User: What surface of the target does this antibody cover?

Reply: It covers a patch of helices, strands and loops on a NIPSNAP family protein from Alphaproteobacteria. The structures and effects on binding described here all come from computation, with no experiment behind them.

User: These are the sequences, with each antibody chain numbered sequentially.

Target: MRYELRIYEPQEGRAEALRQRFEQHVLRIFPRHGIEVVGVFAPEPADGRLCYLTRFPDGAASEAAWARFNADAEWRDIKAASEREAGGPLMKAQSVTVLAALRPELALG

Starting antibody: VH: EVQLVESGGGLVKPGGSLKLSCAASGFIVRKKDMSWVRQSPEKRLEWVAEVKKYGDEKYYPDTLTGRFTISRDNAKNTLYLEMTSLRSEDTAMYYCASDVKNKNYWGQGTLVTVSA VL: DIVMTQSPSSLAVSVGEKVTMSCRSSQSLLAGPDGDDALAWFQQKPGQSPKMLIYWATYRESGVPDRFTGSGSGTDFTLTISSVQAEDLAVYYCKQDYKGPTFGGGTKLEIK

Predicted structure:
Amino acid sequence: MRYELRIYEPQEGRAEALRQRFEQHVLRIFPRHGIEVVGVFAPEPADGRLCYLTRFPDGAASEAAWARFNADAEWRDIKAASEREAGGPLMKAQSVTVLAALRPELALG
Amino acid sequence: EVQLVESGGGLVKPGGSLKLSCAASGFIVRKKDMSWVRQSPEKRLEWVAEVKKYGDEKYYPDTLTGRFTISRDNAKNTLYLEMTSLRSEDTAMYYCASDVKNKNYWGQGTLVTVSA
Amino acid sequence: DIVMTQSPSSLAVSVGEKVTMSCRSSQSLLAGPDGDDALAWFQQKPGQSPKMLIYWATYRESGVPDRFTGSGSGTDFTLTISSVQAEDLAVYYCKQDYKGPTFGGGTKLEIK
């Protein structure tokens, strides 16, 4: 099992839009492409970033799943619409940390 | 109006030290990622330091780690670059830069010349 | 370090001509799930500091004329000026922001 911890940093003034797009659309589309979310988080205190943890069988599955998601027509339309409304991209930066489970017998959800 | 004004450059001998300042107006330095970038006489651009707004984390190229230190004084709304053990290859125009309201801004630069 | 290679090193064109210039990275700059590349283009006019034109490979900075277009993905990127104006005299730099930012060597654009 390969885990990926992703942290999205919003463009200034676009944190709410980024979070809403993620929660209302992105999370719904992820399963279509085999992207399994095992947790969604925000820093405390809130600073506009969002964090989530995904899980894949291996690195090749991860690469293929993200490629399929990025090519998804519904996603491309949602991204374009949100960016037109905001006047540009919603995300300023993303970090990805690849993780392996030290205790795979412990449930993550 | 967003403005970045660098100062503190000058002529220094090899092995010497300088501390550059970048006075900011129109935004709060603590709330932004801030960077120093230098441009050599050959016009090559090189990133030399960054401080992140999240956790005040500081990053440098490996070749400059230990010689250059980025810091900021939030009360004075000012970014600093402390440079030590200066060498002739450190001769450059030094710029500070930041993104404010989703737009990239640079100062006018301050010239550092390292020469015997 | 990610090496950024720009070509040509210089070129001269007349007002109204189309210009393309190239930037190649030593490794892929894909940064996010939406396929955006961590590649920016900067313009530096004589005597001025650099100014960002393009970020995320294809997005124009506010106030940048639409004659400037960024394109490409992965390792190969292009800046296109569809109809060069006299004020476009500058050196153009690409920058990656994927891992420890690095700049290309620049392309000098001269106007005949």
């Amino acid at each position: 099992m390969r885990y990926e911890l992703r942290i999205y940093e919003p463009q200034e003034g676009r944190a709410e839009a980024l979070r809403q797009r993620f929660e209302q659309h992105v999370l719904r589309i992820f399963p279509r492409h085999g992207i399994e979310v095992v947790g969604v988080f925000a820093p405390e205190p809130a600073d506009g970033r969002l964090c989530y943890l995904t899980r894949f069988p291996d690195g090749a599955a991860s690469e293929a799943a993200w490629a399929r998601f990025n090519a998804d027509a519904e996603w491309r339309d949602i991204k374009a619409a949100s960016e037109r409304e905001a006047g540009g991209p919603l995300m300023k930066a993303q970090s990805v940390t690849v993780l392996a489970a030290l205790r795979p017998e412990l449930a993550l959800g | 109006e967003v403005q970045l004004v660098e100062s503190g450059g000058g002529l220094v001998k090899p092995g010497g030290s300088l501390k550059l300042s970048c006075a900011a107006s129109g935004f709060i330095v603590r709330k932004k990622d801030m960077s120093w970038v230098r441009q050599s006489p050959e016009k090559r651009l090189e990133w030399v330091a960054e401080v992140k707004k999240y956790g005040d984390e500081k990053y440098y190229p490996d070749t400059l780690t230990g010689r250059f230190t980025i810091s900021r004084d939030n009360a004075k709304n000012t970014l600093y670059l402390e440079m030590t053990s200066l060498r002739s290859e450190d001769t450059a125009m030094y710029y500070c830069a930041s993104d404010v309201k989703n737009k990239n801004y640079w100062g006018q630069g301050t010239l550092v010349t390292v020469s015997a | 370090d990610i090496v950024m290679t720009q070509s040509p090193s210089s070129l001269a064109v007349s007002v109204g001509e189309k210009v393309t210039m190239s930037c190649r990275s030593s490794q892929s700059l894909l940064a996010g799930p939406d396929g955006d590349d961590a590649l920016a283009w900067f313009q530096q006019k004589p005597g001025q500091s650099p100014k960002m034109l393009i970020y995320w490979a294809t997005y124009r900075e506010s106030g940048v004329p639409d004659r400037f277009t960024g394109s490409g993905s992965g390792t190969d990127f292009t800046l296109t000026i569809s109809s060069v104006q006299a004020e476009d005299l500058a050196v153009y730099y690409c920058k990656q922001d994927y891992k420890g930012p690095t700049f290309g060597g620049g392309t000098k654009l001269e106007i005949k």

Heavy Asp33 pairs with target Lys92 but lies near Glu9, while light Pro33 rests against target Tyr8, Trp66 and Phe69. Would you expect heavy Asp33Arg/light Pro33His to loosen the antibody's hold?

Reply: No, the predicted hold is about unchanged. The arginine trades the Lys92 salt bridge for one with Glu9. The histidine keeps the aromatic neighbours, adds Trp75 and hydrogen bonds to Tyr8. Gains and losses may cancel, but the two effects can't be separated. The starting design remains the template for further mutations.

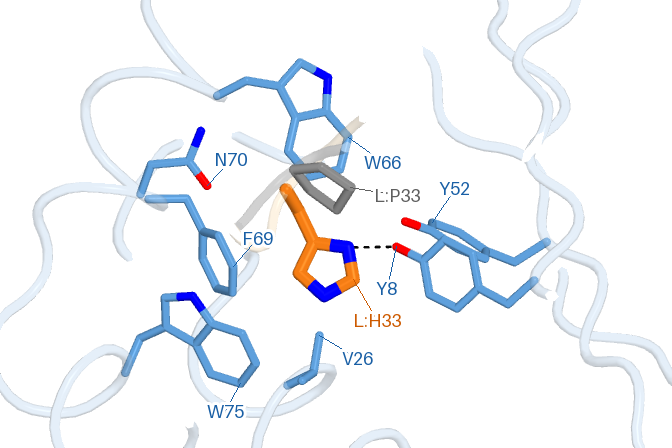
Light Pro33His near target Tyr8, Trp66, Phe69 and Trp75, with the old side chain gray, the new one orange and target residues blue. In every panel, a dashed line is a polar contact in that particular model; the discussion ignores those that don't recur across predictions.

User: Would light Pro33Ser alone, replacing that proline among the aromatic rings, be a step backward?

Reply: No, it is a predicted step forward, and this mutant becomes the template. Serine hydrogen bonds to target Tyr8 and still touches Trp66. A small polar group seems to suit this pocket, even with less packing.

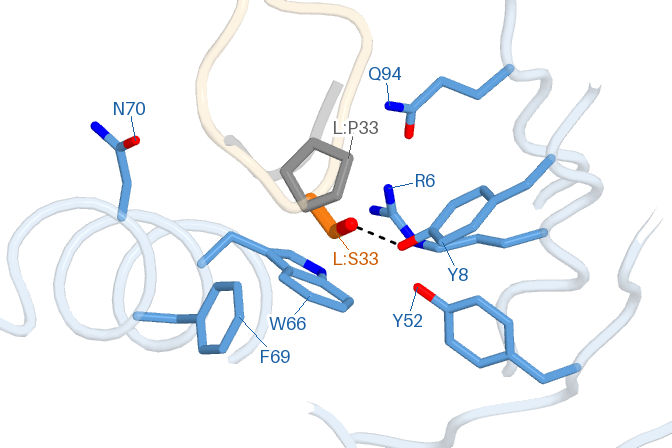
Light Pro33Ser with target Tyr8, Trp66 and Phe69.

User: Light Asp34 lies against target Lys79 and near Glu83. Light Tyr59 hydrogen bonds to both and packs against Glu83 and Pro89. With light Asp34Trp/Tyr59Arg, would the complex be more or less stable?

Reply: Less stable, by prediction, so the template stays. The tryptophan reaches many target residues, including Tyr8, Arg21, Trp75 and Met91. The arginine pairs with Glu83 but brings positive charge near Lys79. Either could be responsible, and the extra packing doesn't rescue the pair.

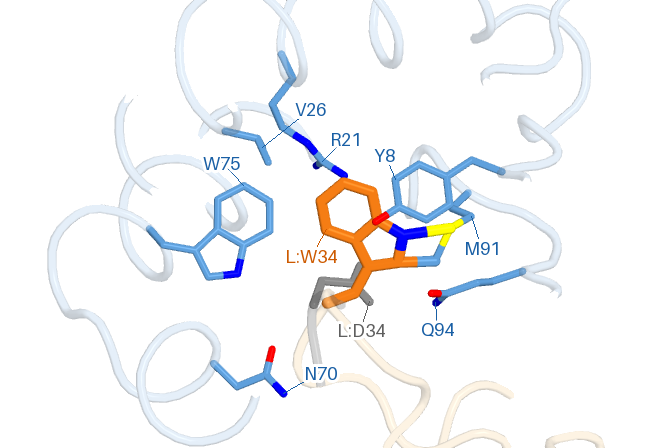
Light Asp34Trp among target Tyr8, Arg21, Trp75 and Met91.

User: Heavy Lys101 makes a backbone hydrogen bond to target Glu12. Light Trp56 covers target Pro89, Lys92 and Ala93 and bonds to the Met91 backbone. What's heavy Lys101Asp/light Trp56Leu likely to do to binding?

Reply: It is predicted to enhance it, and both mutations enter the template. The aspartate keeps the backbone bond, though its charge now sits near Glu12, and the leucine touches only Pro89. These contacts don't explain the gain, and neither mutation can claim it alone.

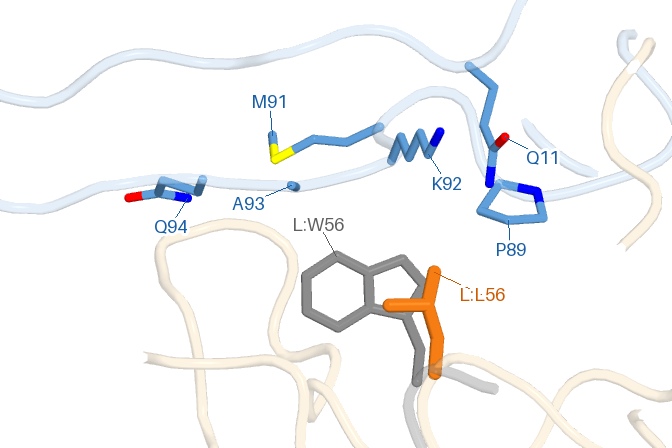
Light Trp56Leu beside target Pro89, Met91, Lys92 and Ala93.

User: Heavy Asn102 nestles against target Gln11 and Glu12, bonding to the latter's backbone. Could you help me understand how Asn102Lys affects recognition?

Reply: Predicted recognition suffers, so asparagine stays. Lysine keeps the backbone bond but leaves Gln11 and lies against target Arg14. The lost fit probably matters, and the neighbouring positive charges may add to the cost.

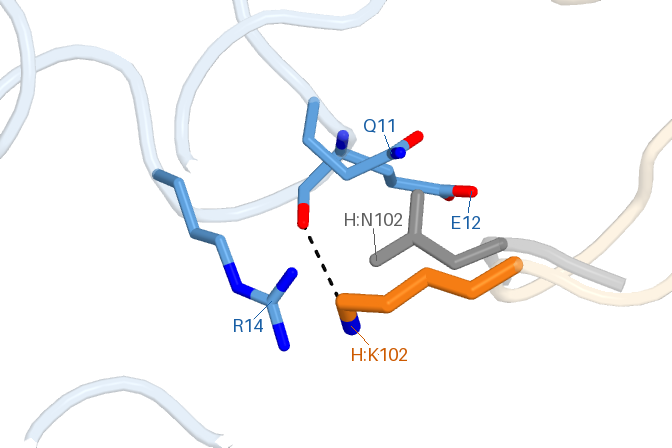
Heavy Asn102Lys with target Gln11, Glu12 and Arg14.

User: Would you expect light Tyr59Asp, replacing the tyrosine that bonds to target Lys79 and Glu83, to loosen the hold?

Reply: Yes, the modelled hold loosens greatly, and the mutant is dropped. Aspartate retains only the Pro89 contact. It is probably too short to stand in for tyrosine, whose hydroxyl can both donate and accept hydrogen bonds beside that oppositely charged pair.

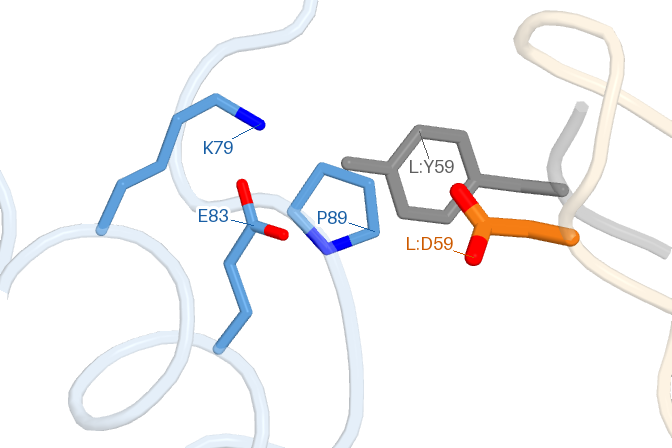
Light Tyr59Asp with target Lys79, Glu83 and Pro89.

User: Light Gly35 only grazes target Asn70. Would Gly35Trp be a step backward?

Reply: No, in the predictions it is more like standing still. The ring settles against target Asn70 and Arg76, so there appears to be room for it, but no clear benefit. The template keeps glycine.

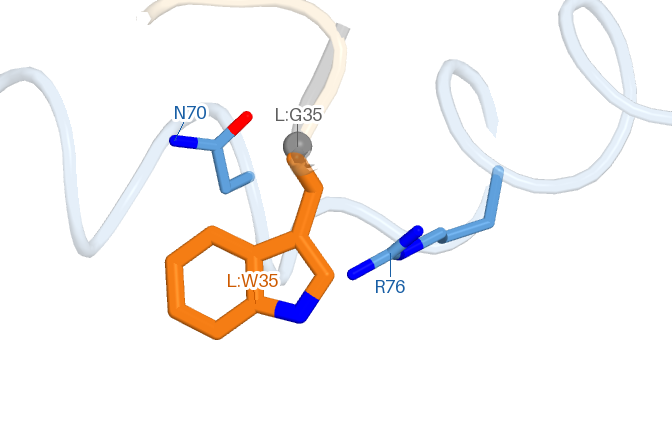
Light Gly35Trp beside target Asn70 and Arg76.

User: Light Gly32 makes only glancing contact with target Arg6 and Asn70. If Gly32Leu went in, would the complex be more or less stable?

Reply: More stable, as modelled, making this the new template. Leucine packs against target Met91, a natural hydrophobic partner. Light Ser33 also gains a backbone hydrogen bond to target Gln94, and light Asp34 gains contact with Trp75, so the whole loop may sit better.

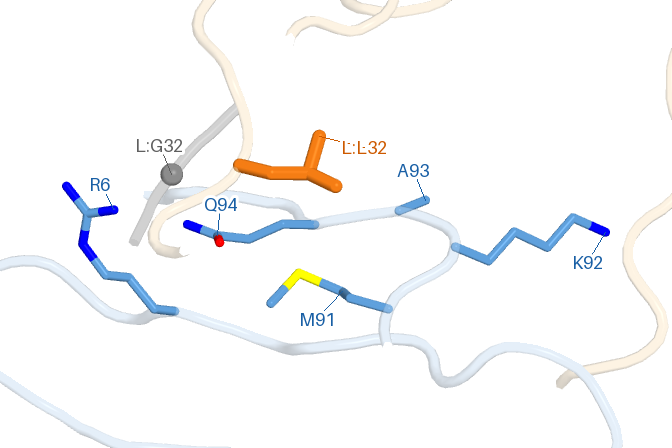
Light Gly32Leu near target Arg6, Met91 and Gln94.

User: In this template, light Gly35 makes a backbone hydrogen bond to target Asn70. What's Gly35Ser likely to do?

Reply: It is expected to diminish binding, so glycine stays. Serine bonds to target Asn70 and Trp75 and touches Lys79, but its neighbours pay: light Leu32 loses Met91, Ser33 its backbone bond to Gln94, and Asp34 its packing against Lys79. Since the earlier template tolerates tryptophan here, a shift of the loop is a likelier cause than size.

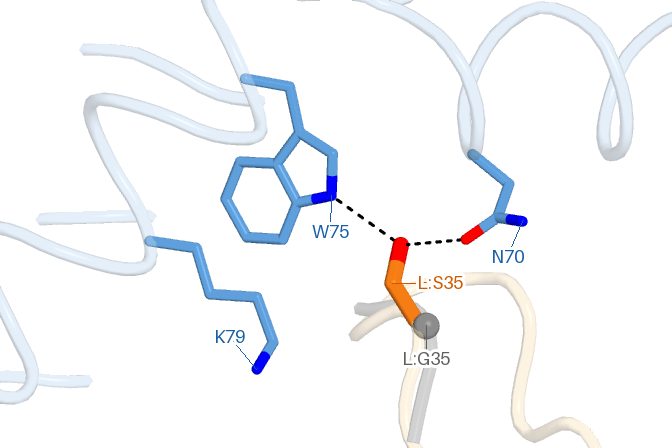
Light Gly35Ser with target Asn70, Trp75 and Lys79.

User: Light Ser33 now hydrogen bonds to target Arg6 and Gln94 and sits against Tyr8 and Trp66. I wonder how Ser33Lys affects recognition.

Reply: Computed recognition suffers badly, and serine is kept. Lysine merely brushes Arg6, Asn70 and Gln94, and the hydrogen bonds disappear. A long, positive side chain seems ill suited to an aromatic pocket bordered by arginine.

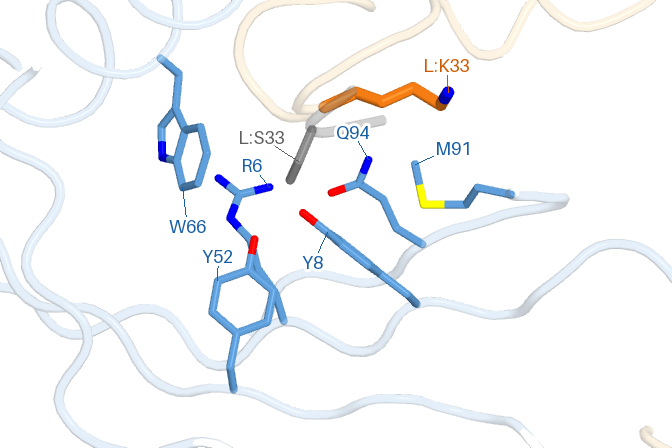
Light Ser33Lys near target Arg6, Tyr8, Trp66 and Gln94.

User: Back at heavy Asn102, against target Gln11 and Glu12, would you expect Asn102Tyr to loosen the hold?

Reply: Yes, it is predicted to loosen, and the template stands. Tyrosine keeps its Glu12 contacts but, like lysine, exchanges Gln11 for Arg14. As tyrosine is uncharged, the shared problem may be that larger side chains fit this loop less well.

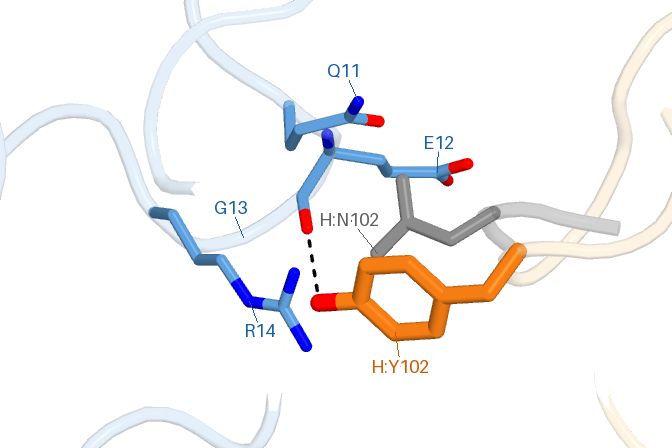
Heavy Asn102Tyr with target Gln11, Glu12 and Arg14.

User: Heavy Asp101 bonds through its backbone to target Glu12, with their negative charges close together. Would Asp101Ser be a step backward?

Reply: No, predicted binding stays about level, and aspartate remains. Serine removes the charge conflict and keeps the bond. Lysine makes that bond too, suggesting that the backbone matters more here than the side chain.

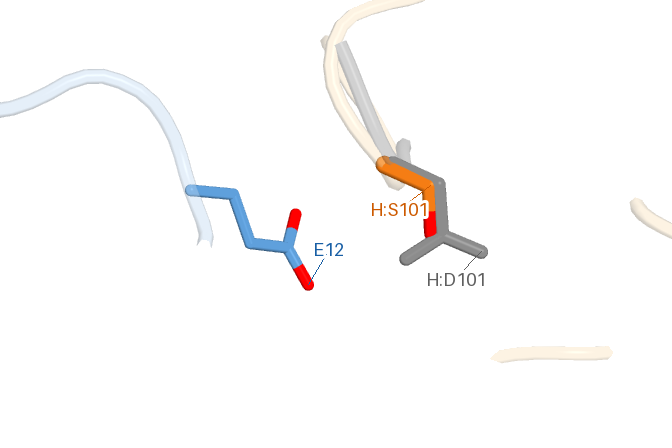
Heavy Asp101Ser beside target Glu12.

User: Heavy Tyr54 lies against target Glu9, Asp47 and Arg49, and light Ser33 has its bonds to Arg6 and Gln94. Would heavy Tyr54Asp/light Ser33Tyr make the complex more or less stable?

Reply: Much less stable in the model, so neither is kept. The aspartate finds no lasting contact, plausibly being too short and unwelcome near two acidic residues. The new tyrosine packs widely, including against target Tyr8, Trp66, Phe69 and Met91, but lacks serine's hydrogen bonds. Either change could account for the loss.

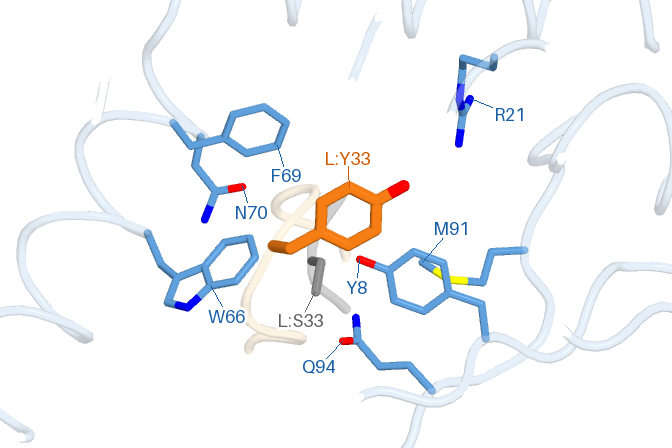
Light Ser33Tyr among target Tyr8, Trp66, Phe69 and Met91.

User: Light Tyr55, in the framework, leans on target Pro89. What's Tyr55Val likely to do?

Reply: Likely nothing much, according to the prediction, and tyrosine stays. Valine has no consistent contact with the target. The tyrosine may be dispensable because light Leu56 and Tyr59 also cover Pro89.

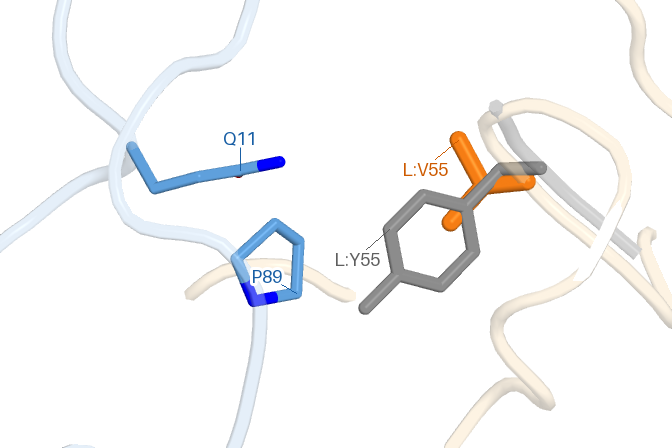
Light Tyr55Val near target Gln11 and Pro89.

User: Light Asp34 now forms a salt bridge with target Arg21 and touches Trp75, Lys79 and Met91, with Glu83 nearby. Could you help me understand the effect of Asp34Pro on recognition?

Reply: Recognition is predicted to suffer, so aspartate stays. Proline keeps only Trp75, and light Ser33 loses a hydrogen bond to target Gln94. Losing the salt bridge and constraining the loop are both plausible causes.

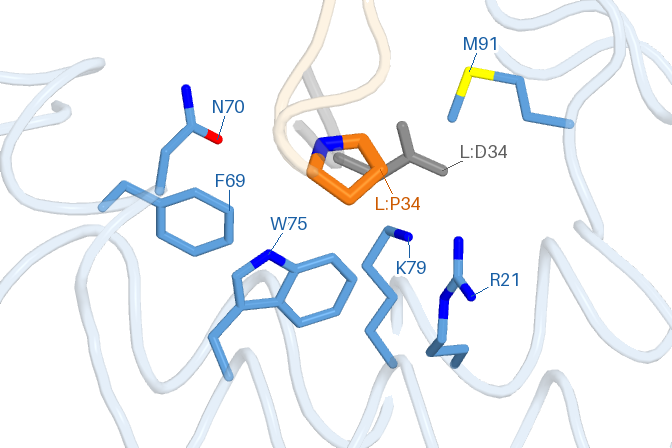
Light Asp34Pro with target Arg21, Trp75, Lys79 and Met91.

User: Which design comes out best overall?

Reply: The template carrying heavy Lys101Asp and light Gly32Leu/Pro33Ser/Trp56Leu. Its predicted binding is far better than the starting antibody's, and its interface is modelled with confidence.

Final antibody: VH: EVQLVESGGGLVKPGGSLKLSCAASGFIVRKKDMSWVRQSPEKRLEWVAEVKKYGDEKYYPDTLTGRFTISRDNAKNTLYLEMTSLRSEDTAMYYCASDVDNKNYWGQGTLVTVSA VL: DIVMTQSPSSLAVSVGEKVTMSCRSSQSLLALSDGDDALAWFQQKPGQSPKMLIYLATYRESGVPDRFTGSGSGTDFTLTISSVQAEDLAVYYCKQDYKGPTFGGGTKLEIK

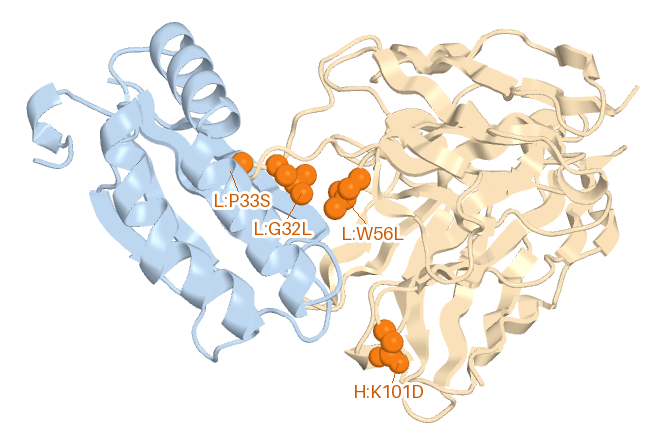
The whole final complex, with the target pale blue, the antibody pale orange and side chains that differ from the start as orange spheres.

User: So what does this target want from a binder?

Reply: The predictions favor a closely fitted light CDR1: hydrophobic Leu32 against target Met91, small polar Ser33 bonding to Arg6 and Gln94, acidic Asp34 and Asp36 pairing with Arg21 and Lys79, and Gly35 beside Asn70. They also favor light Tyr59 spanning target Lys79 and Glu83, and compact heavy Asn102 against Gln11 and Glu12. Heavy Tyr54 is worth keeping, though it is never changed alone. Heavy 101 and light 55 look more forgiving.

They argue against lysine at light 33, proline at light 34, serine at light 35, aspartate at light 59 and larger residues at heavy 102. Preserving the hydrogen bonds of the light CDR1 loop appears more useful than simply adding aromatic bulk.